A binder at this site faced two kinds of chemistry side by side: an exposed hydrophobic stretch of helix, and a group of carboxylates that are costly to pull out of water. The target was a polymerase nucleotidyl transferase domain-containing protein from Schaalia cardiffensis, and the binder was a nanobody of 122 residues.

Target sequence: MSTSTHLTPPVVMGEIMSRADEVRAIVRAHHGTGKIAVFGSQVTGKATKESDIDLLVEFGEGTSLLDVVAAEAELSELFGRPVDIMSFRASGYAADHARRQAVLLV

Starting nanobody: QVQLVESGGGLVQAGGSLRLSCAASGSLSNFEFVGWYRQAPGKQRELVAVIMSDGITDYADSVEGRSTISSDNAKNTVYLQLSSLKPEDTAVYYCNAKPRREFAPGGQDNYWGQGTQVTVSS

Predicted starting complex, target first:
Amino acid sequence: MSTSTHLTPPVVMGEIMSRADEVRAIVRAHHGTGKIAVFGSQVTGKATKESDIDLLVEFGEGTSLLDVVAAEAELSELFGRPVDIMSFRASGYAADHARRQAVLLV
Amino acid sequence: QVQLVESGGGLVQAGGSLRLSCAASGSLSNFEFVGWYRQAPGKQRELVAVIMSDGITDYADSVEGRSTISSDNAKNTVYLQLSSLKPEDTAVYYCNAKPRREFAPGGQDNYWGQGTQVTVSS
């Protein structure tokens, strides 16, 4: 696949960054610490307008599975496309790769 | 595309029980998780229970101790058993399923059912 979709540039990274306060508010409502990063196709430049948004999120103590699932749903509604959350504390090769690739939401 | 069809709602007296069903048109193994949401009139939608593909479950405080989420993979159905029902449990209950990433390349949203009404009379 080429670096961009025809006629619709991949402005999703800029949109994600511009809405950082909204994203942090949603995450904090679900026991997130506020540390959030973007990884995956949005960072590699391979994203299309239909691509998922992949986020690393740091969650505090007391975080439930419901918190993560609900945060994903609320963020997906915010952006009008699927959001997948991976914990900053996740183990394994995929998580290590995501953390190395990621761009912090400031 | 997967269809989710809820059933089992109805009118029930406070203190009663209902079992809600979410029948999927495809294999449950294609989902990362299935969750039950509810929405009462004038309120925001609330996630009340979730079951992960590995069988791990979790519950909102509002229904913990009074609900059980479970799955029957042979029937491609997820259940929400509600007991000790209160008027506050009155809502439309929705099944929601997140496809596993390998089955939703680029942009596939979660699947939603049509909802089933639960009405708890005092």

All structures and outcomes here were predicted by computation, and none was tested experimentally. Numbering runs sequentially along each chain and follows no antibody scheme. Each round mutated the parent, meaning the best design up to that point.

Round 1 introduced F33Y+K98W. In the binder's CDR1, Phe33 rested on target Val69, while Lys98 in CDR3 formed salt bridges with target Glu72 and Asp84 and a hydrogen bond to the backbone of target Val83. The complex was predicted to be far less stable, and the starting design remained the parent. The variant could not be placed reliably on the target. Tryptophan cannot replace lysine's charge, which was a likely cause, although the tyrosine may have contributed.

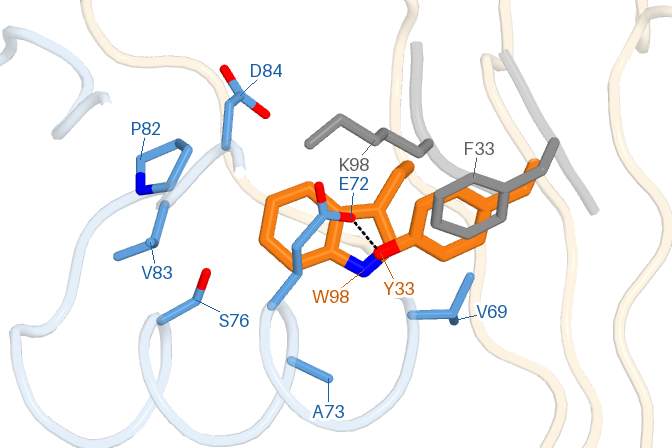
The site of F33Y+K98W near target Val69, Glu72, Val83 and Asp84, with old side chains in gray, new ones in orange and target residues in blue. Only one of the repeated predictions is pictured each time, with dashes for its possible hydrogen bonds; some don't hold up in repeat predictions, and the text doesn't count them.

Round 2 made G107P in CDR3, where the glycine shared a backbone hydrogen bond with target Glu50. This binder was expected to stick worse than the parent and was dropped. The proline lay against Glu50 without the hydrogen bond. Proline lacks an amide hydrogen and restricts backbone angles, and either property could have cost that bond.

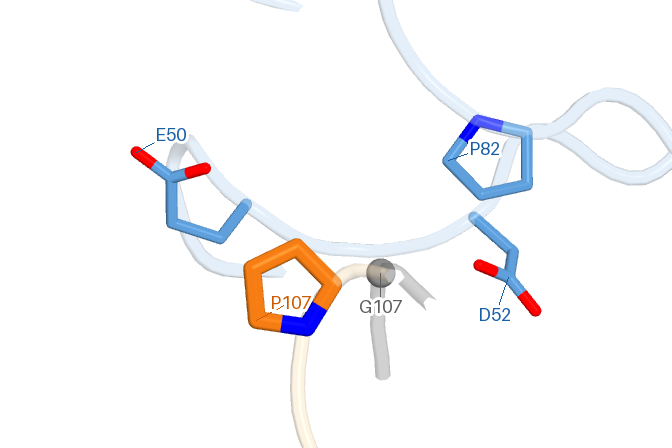
G107P beside target Glu50, Asp52 and Pro82.

Round 3 tried P99L, at a CDR3 position with no lasting target contact. The predicted outcome was an improvement, and the variant became the parent. The leucine made no steady contact either, but the interface shifted around it. Binder Asp109 settled against target Pro82 and near target Asp84, and binder Glu32 approached target Glu72. Binder Val50 lost its packing with target Leu66, and binder Gly107 its hydrogen bond. Removing proline may have let the loop rearrange, though these mixed changes did not explain the gain.

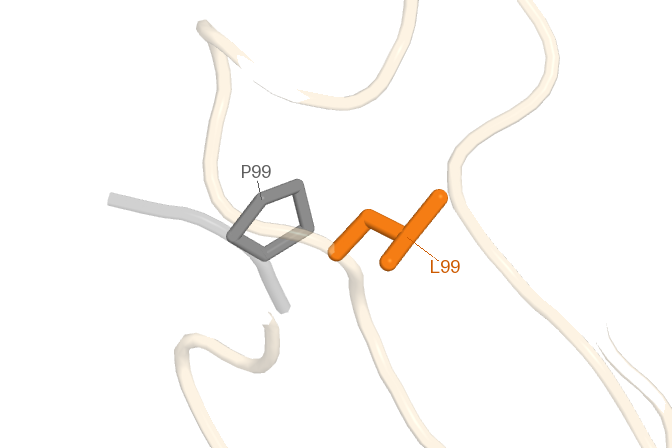
P99L, with no target residue close enough to be drawn.

Round 4 combined Y59E+G107K. Binder Tyr59 in CDR2 grazed target Leu66, and binder Gly107 now only brushed target Arg81 and Pro82. Predicted affinity came out about level, so the parent stayed. Both new side chains remained at the margin, and binder Val50 regained target Leu66. The added charges were probably tolerated because they could stay in water.

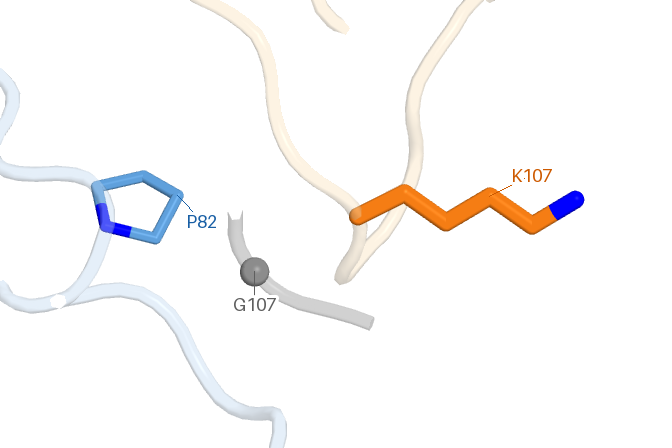
G107K beside target Pro82.

Round 5 made D58L in CDR2. The aspartate hydrogen-bonded to the backbone of target Leu65 and lay against both Leu65 and Leu66. The computed effect on binding was severely detrimental, and the mutation was discarded. No dependable binding arrangement emerged. Leucine might seem a natural partner for two other leucines, but it cannot satisfy a polar backbone group, and that interaction probably mattered more.

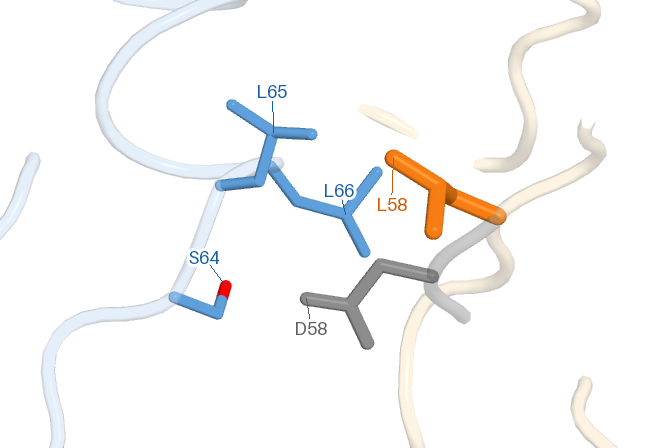
D58L with target Ser64, Leu65 and Leu66.

Round 6 introduced N30D in CDR1, where the asparagine had no consistent contact with the target. Modelled binding was on par with that of the parent, which was retained. The aspartate also stayed clear of the target, plausibly too far away for its charge to matter. The contact between binder Val50 and target Leu66 returned, again without evident benefit.

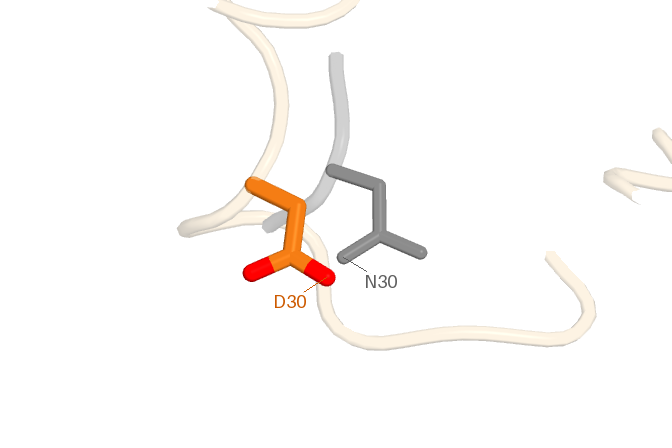
N30D, with no target residue within drawing range.

Round 7 tried I56M, at a CDR2 isoleucine that lightly touched target Leu65. The complex was predicted to be about equally stable, and the mutation was not kept. Methionine packed more fully against Leu65, and binder Val50 once more met target Leu66. The cost of ordering a flexible side chain may have offset the extra contact.

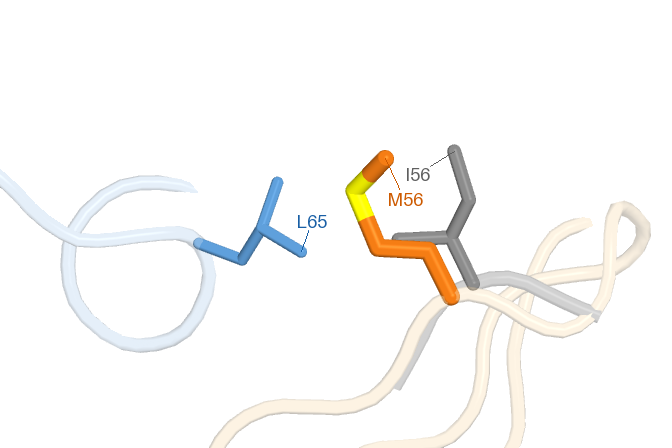
I56M next to target Leu65.

Round 8 paired F33H+G107P. Binder Phe33 still sat on target Val69, while binder Gly107 skimmed target Arg81 and Pro82. This binder was expected to stick better than the parent and replaced it, carrying both mutations forward with P99L. Histidine kept the Val69 contact, and proline lightly touched target Gly80, Arg81 and Pro82. A smaller, polar ring may have suited the border between hydrophobic and acidic surfaces. Unlike in round 2, position 107 had no backbone hydrogen bond left to lose, which may explain why proline was now acceptable. Neither mutation could be credited alone.

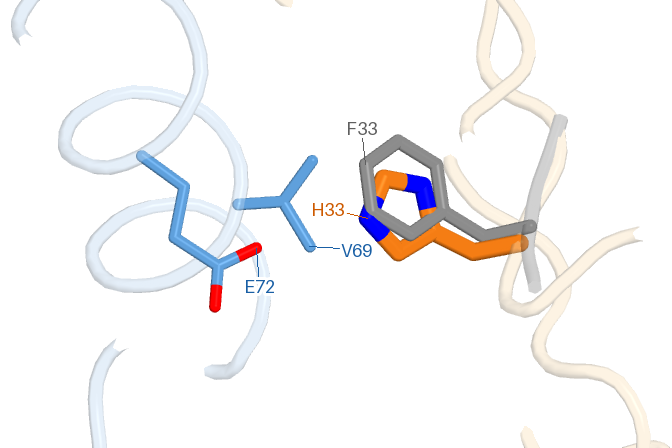
F33H near target Val69 and Glu72.

Round 9 made R101Q+D109T in CDR3. Binder Arg101 formed salt bridges with target Asp52 and Asp84, and binder Asp109 lay on target Pro82, close to the like charge of Asp84. The predicted outcome was a large loss, and the parent stood. Glutamine only just reached Asp52, while threonine kept the Pro82 contact. The acid at position 109 was gone and binder Glu32 no longer crowded target Glu72, so the lost salt bridges probably outweighed any relief from repulsion.

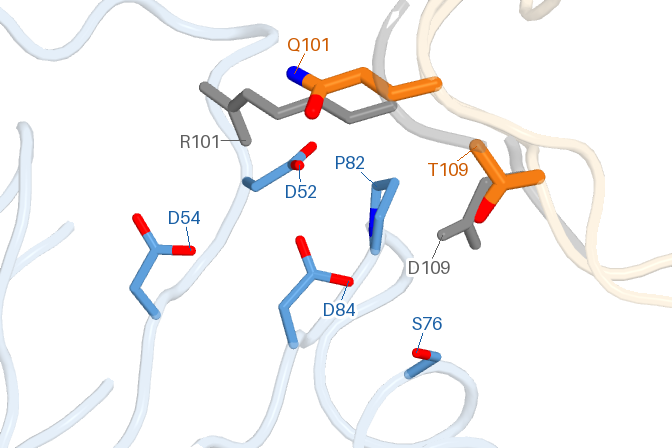
R101Q+D109T among target Asp52, Asp54, Pro82 and Asp84.

Round 10 introduced D58R+N110Y. Binder Asp58 held the backbone of target Leu65, and Asn110 in CDR3 made glancing contact with target Ala73. Predicted affinity fell steeply, and the pair was rejected. The variant had no well-defined position on the target. Arginine is much longer than aspartate and donates hydrogen bonds where aspartate accepts them, making it the likelier culprit in light of round 5.

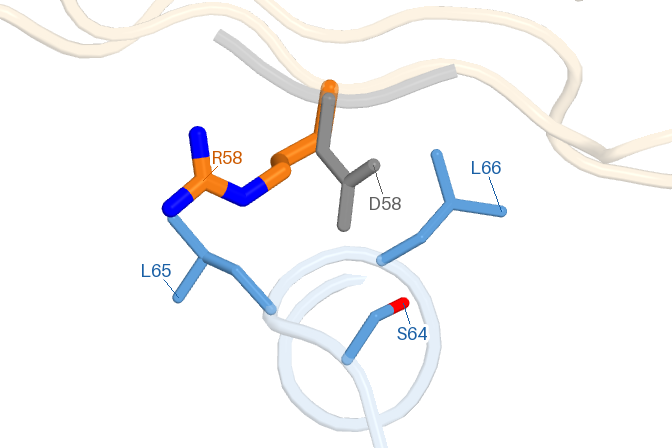
D58R with target Ser64, Leu65 and Leu66.

Round 11 tried I56N+D109E. Binder Ile56 brushed target Leu65, and binder Asp109 rested on target Pro82 near Asp84. The computed effect on binding was strongly detrimental, leaving the parent unchanged. Asparagine still grazed Leu65, while glutamate kept the Pro82 contact but now lay near both target Asp52 and Asp84. The longer acid may have pushed negative charge further into the acidic patch, though a polar group beside Leu65 could also have hurt.

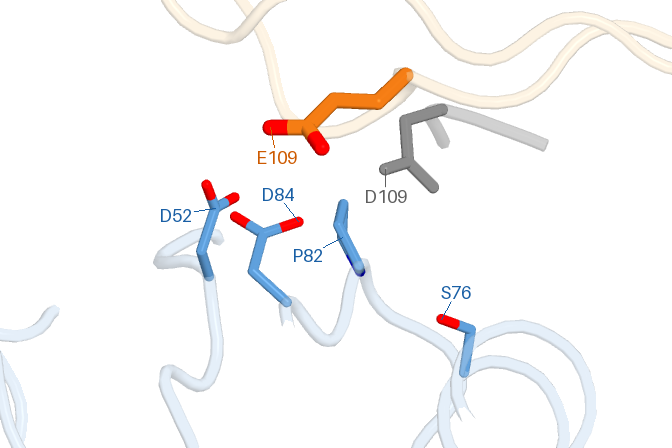
D109E near target Asp52, Ser76, Pro82 and Asp84.

Round 12 combined D58Y+P105L, replacing the binder aspartate bonded to target Leu65 and a CDR3 proline that scarcely reached target Glu50. Modelled binding was far worse than that of the parent, and neither mutation was kept. No reliable complex was obtained. As with leucine and arginine, a larger residue at position 58 probably could not reproduce aspartate's short link to the backbone, although P105L was not tested separately.

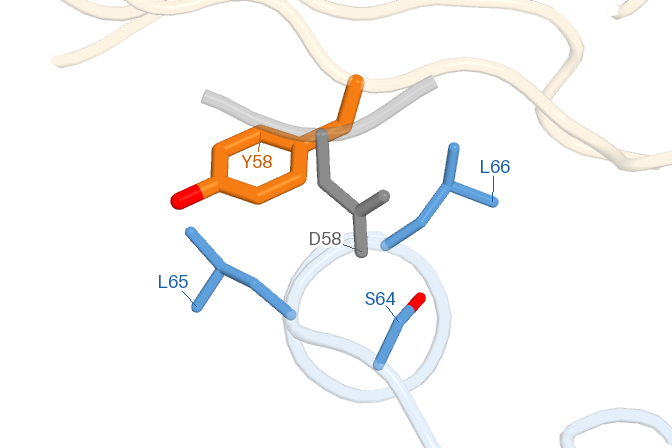
D58Y with target Ser64, Leu65 and Leu66.

Round 13 made Y59S+D109P. Binder Tyr59 lay at the edge of target Leu66, and binder Asp109 touched target Pro82 beside Asp84. The complex was predicted to be less stable, so the parent stayed. Serine still grazed Leu66, and proline spread across target Ser76, Arg81 and Pro82 with no charge conflict. These contacts did not explain the decline; loop strain or loss of the tyrosine's support within the nanobody were possibilities.

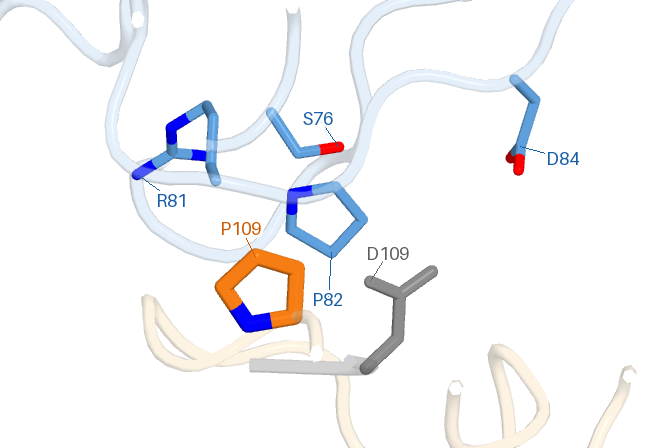
D109P with target Ser76, Arg81, Pro82 and Asp84.

Round 14 introduced V50D in CDR2, where the valine nestled against target Leu65, Leu66 and Val69. This binder was expected to stick far worse than the parent and was discarded. It could not be positioned with any certainty. A carboxylate among these hydrophobic side chains would have to shed water with little in return, which was the likely penalty.

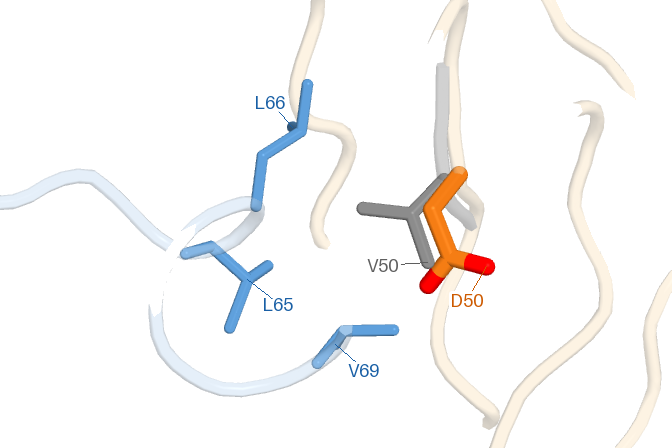
V50D laid onto the parent's pose, with target Leu65, Leu66 and Val69.

Round 15 tried M52L, at a CDR2 methionine that leaned on target Leu65. The predicted outcome was essentially no change, and methionine was retained. Leucine made the same contact, suggesting that hydrophobic character mattered more here than exact shape.

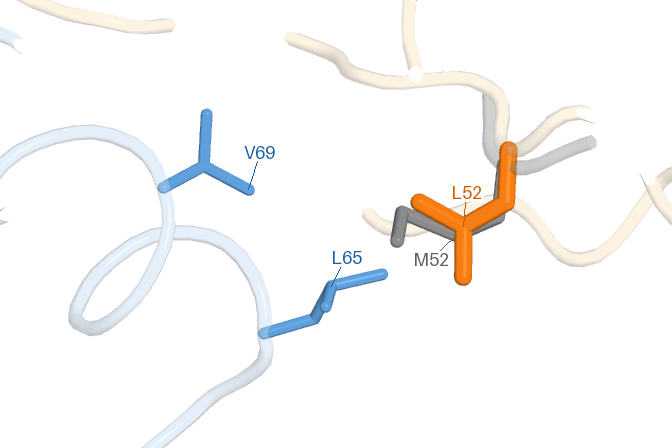
M52L near target Leu65 and Val69.

Round 16 paired H33V+K98L. Binder His33 covered target Val69, while binder Lys98 bonded to the backbone of target Val83 and paired with target Asp84. Predicted affinity dropped sharply, and the parent stood. No trustworthy arrangement of the complex was found. As in round 1, losing the lysine's charge and hydrogen bond was a plausible cause, but position 33 changed on both occasions, so the effects could not be separated.

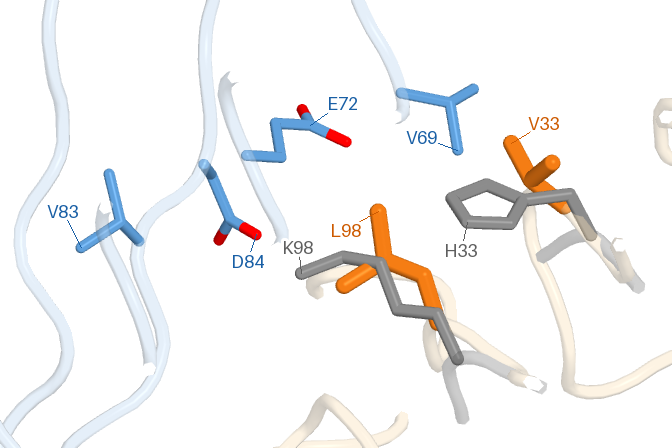
H33V+K98L with target Val69, Glu72, Val83 and Asp84.

Round 17 made P105R+N110Q. Binder Pro105 and Asn110 had only marginal contacts, with target Glu50 and Ala73 respectively. The computed effect on binding was favorable, and both mutations were kept. Glutamine, one methylene longer than asparagine, packed against Ala73, while arginine found no steady partner. The added reach may have helped, as may a longer-range attraction between arginine and the acidic surface, but neither was isolated.

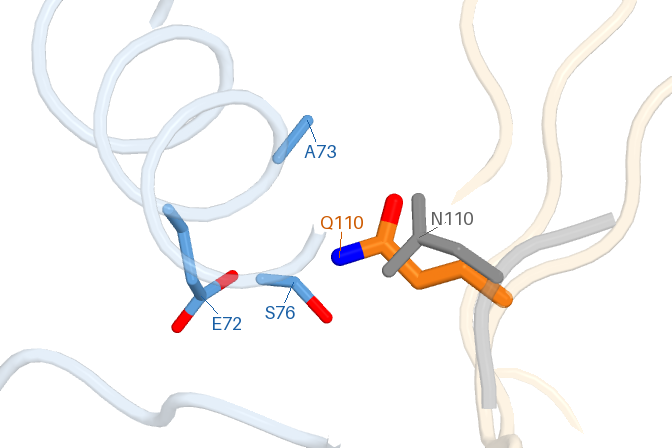
N110Q near target Glu72, Ala73 and Ser76.

The best design overall therefore carried F33H+P99L+P105R+G107P+N110Q. It was predicted to bind far better than the starting nanobody, through a confidently modelled interface.

Final nanobody: QVQLVESGGGLVQAGGSLRLSCAASGSLSNFEHVGWYRQAPGKQRELVAVIMSDGITDYADSVEGRSTISSDNAKNTVYLQLSSLKPEDTAVYYCNAKLRREFARGPQDQYWGQGTQVTVSS

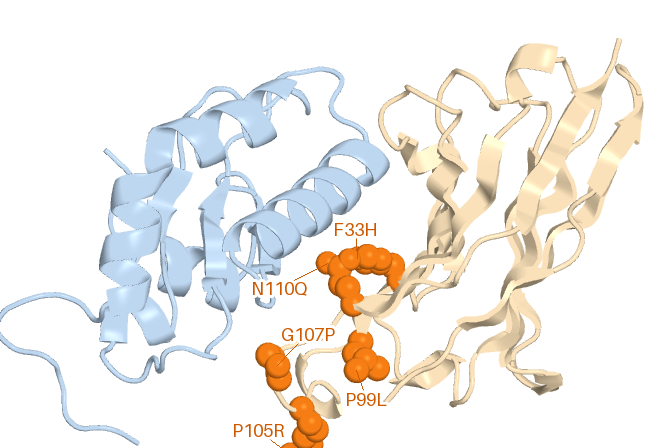
The whole final complex, with the target in pale blue, the binder in pale orange and the side chains that differ from the start as orange spheres.

Taken together, the predictions favored a binder that matched each part of the site separately. Against target Leu65, Leu66, Val69 and Ala70, the final design placed hydrophobic Leu47, Val50 and Met52, with leucine an acceptable substitute at 52. Binder Asp58 held the backbone of target Leu65, and every variant lacking it fared far worse. At the border with the acidic surface, binder His33 both covered target Val69 and, in the final model, hydrogen-bonded to target Glu72.

Facing the acids, the predictions favored long, positive side chains: binder Lys98 for target Asp84 and the Val83 backbone, and binder Arg101 for target Asp52, Asp54 and Asp84. The binder's framework Arg45 paired with target Glu77, although, like Leu47, it was never varied. Elsewhere in CDR3, the favored combination included Leu99, Arg105 and Pro107, with Gln110 on target Ala73 and Asp109 on target Pro82. The changes to avoid, by these predictions, were an acid at binder position 50, a bulky replacement for Asp58 and, less certainly because they came with other mutations, a longer acid at 109 or the loss of positive charge at 98 or 101.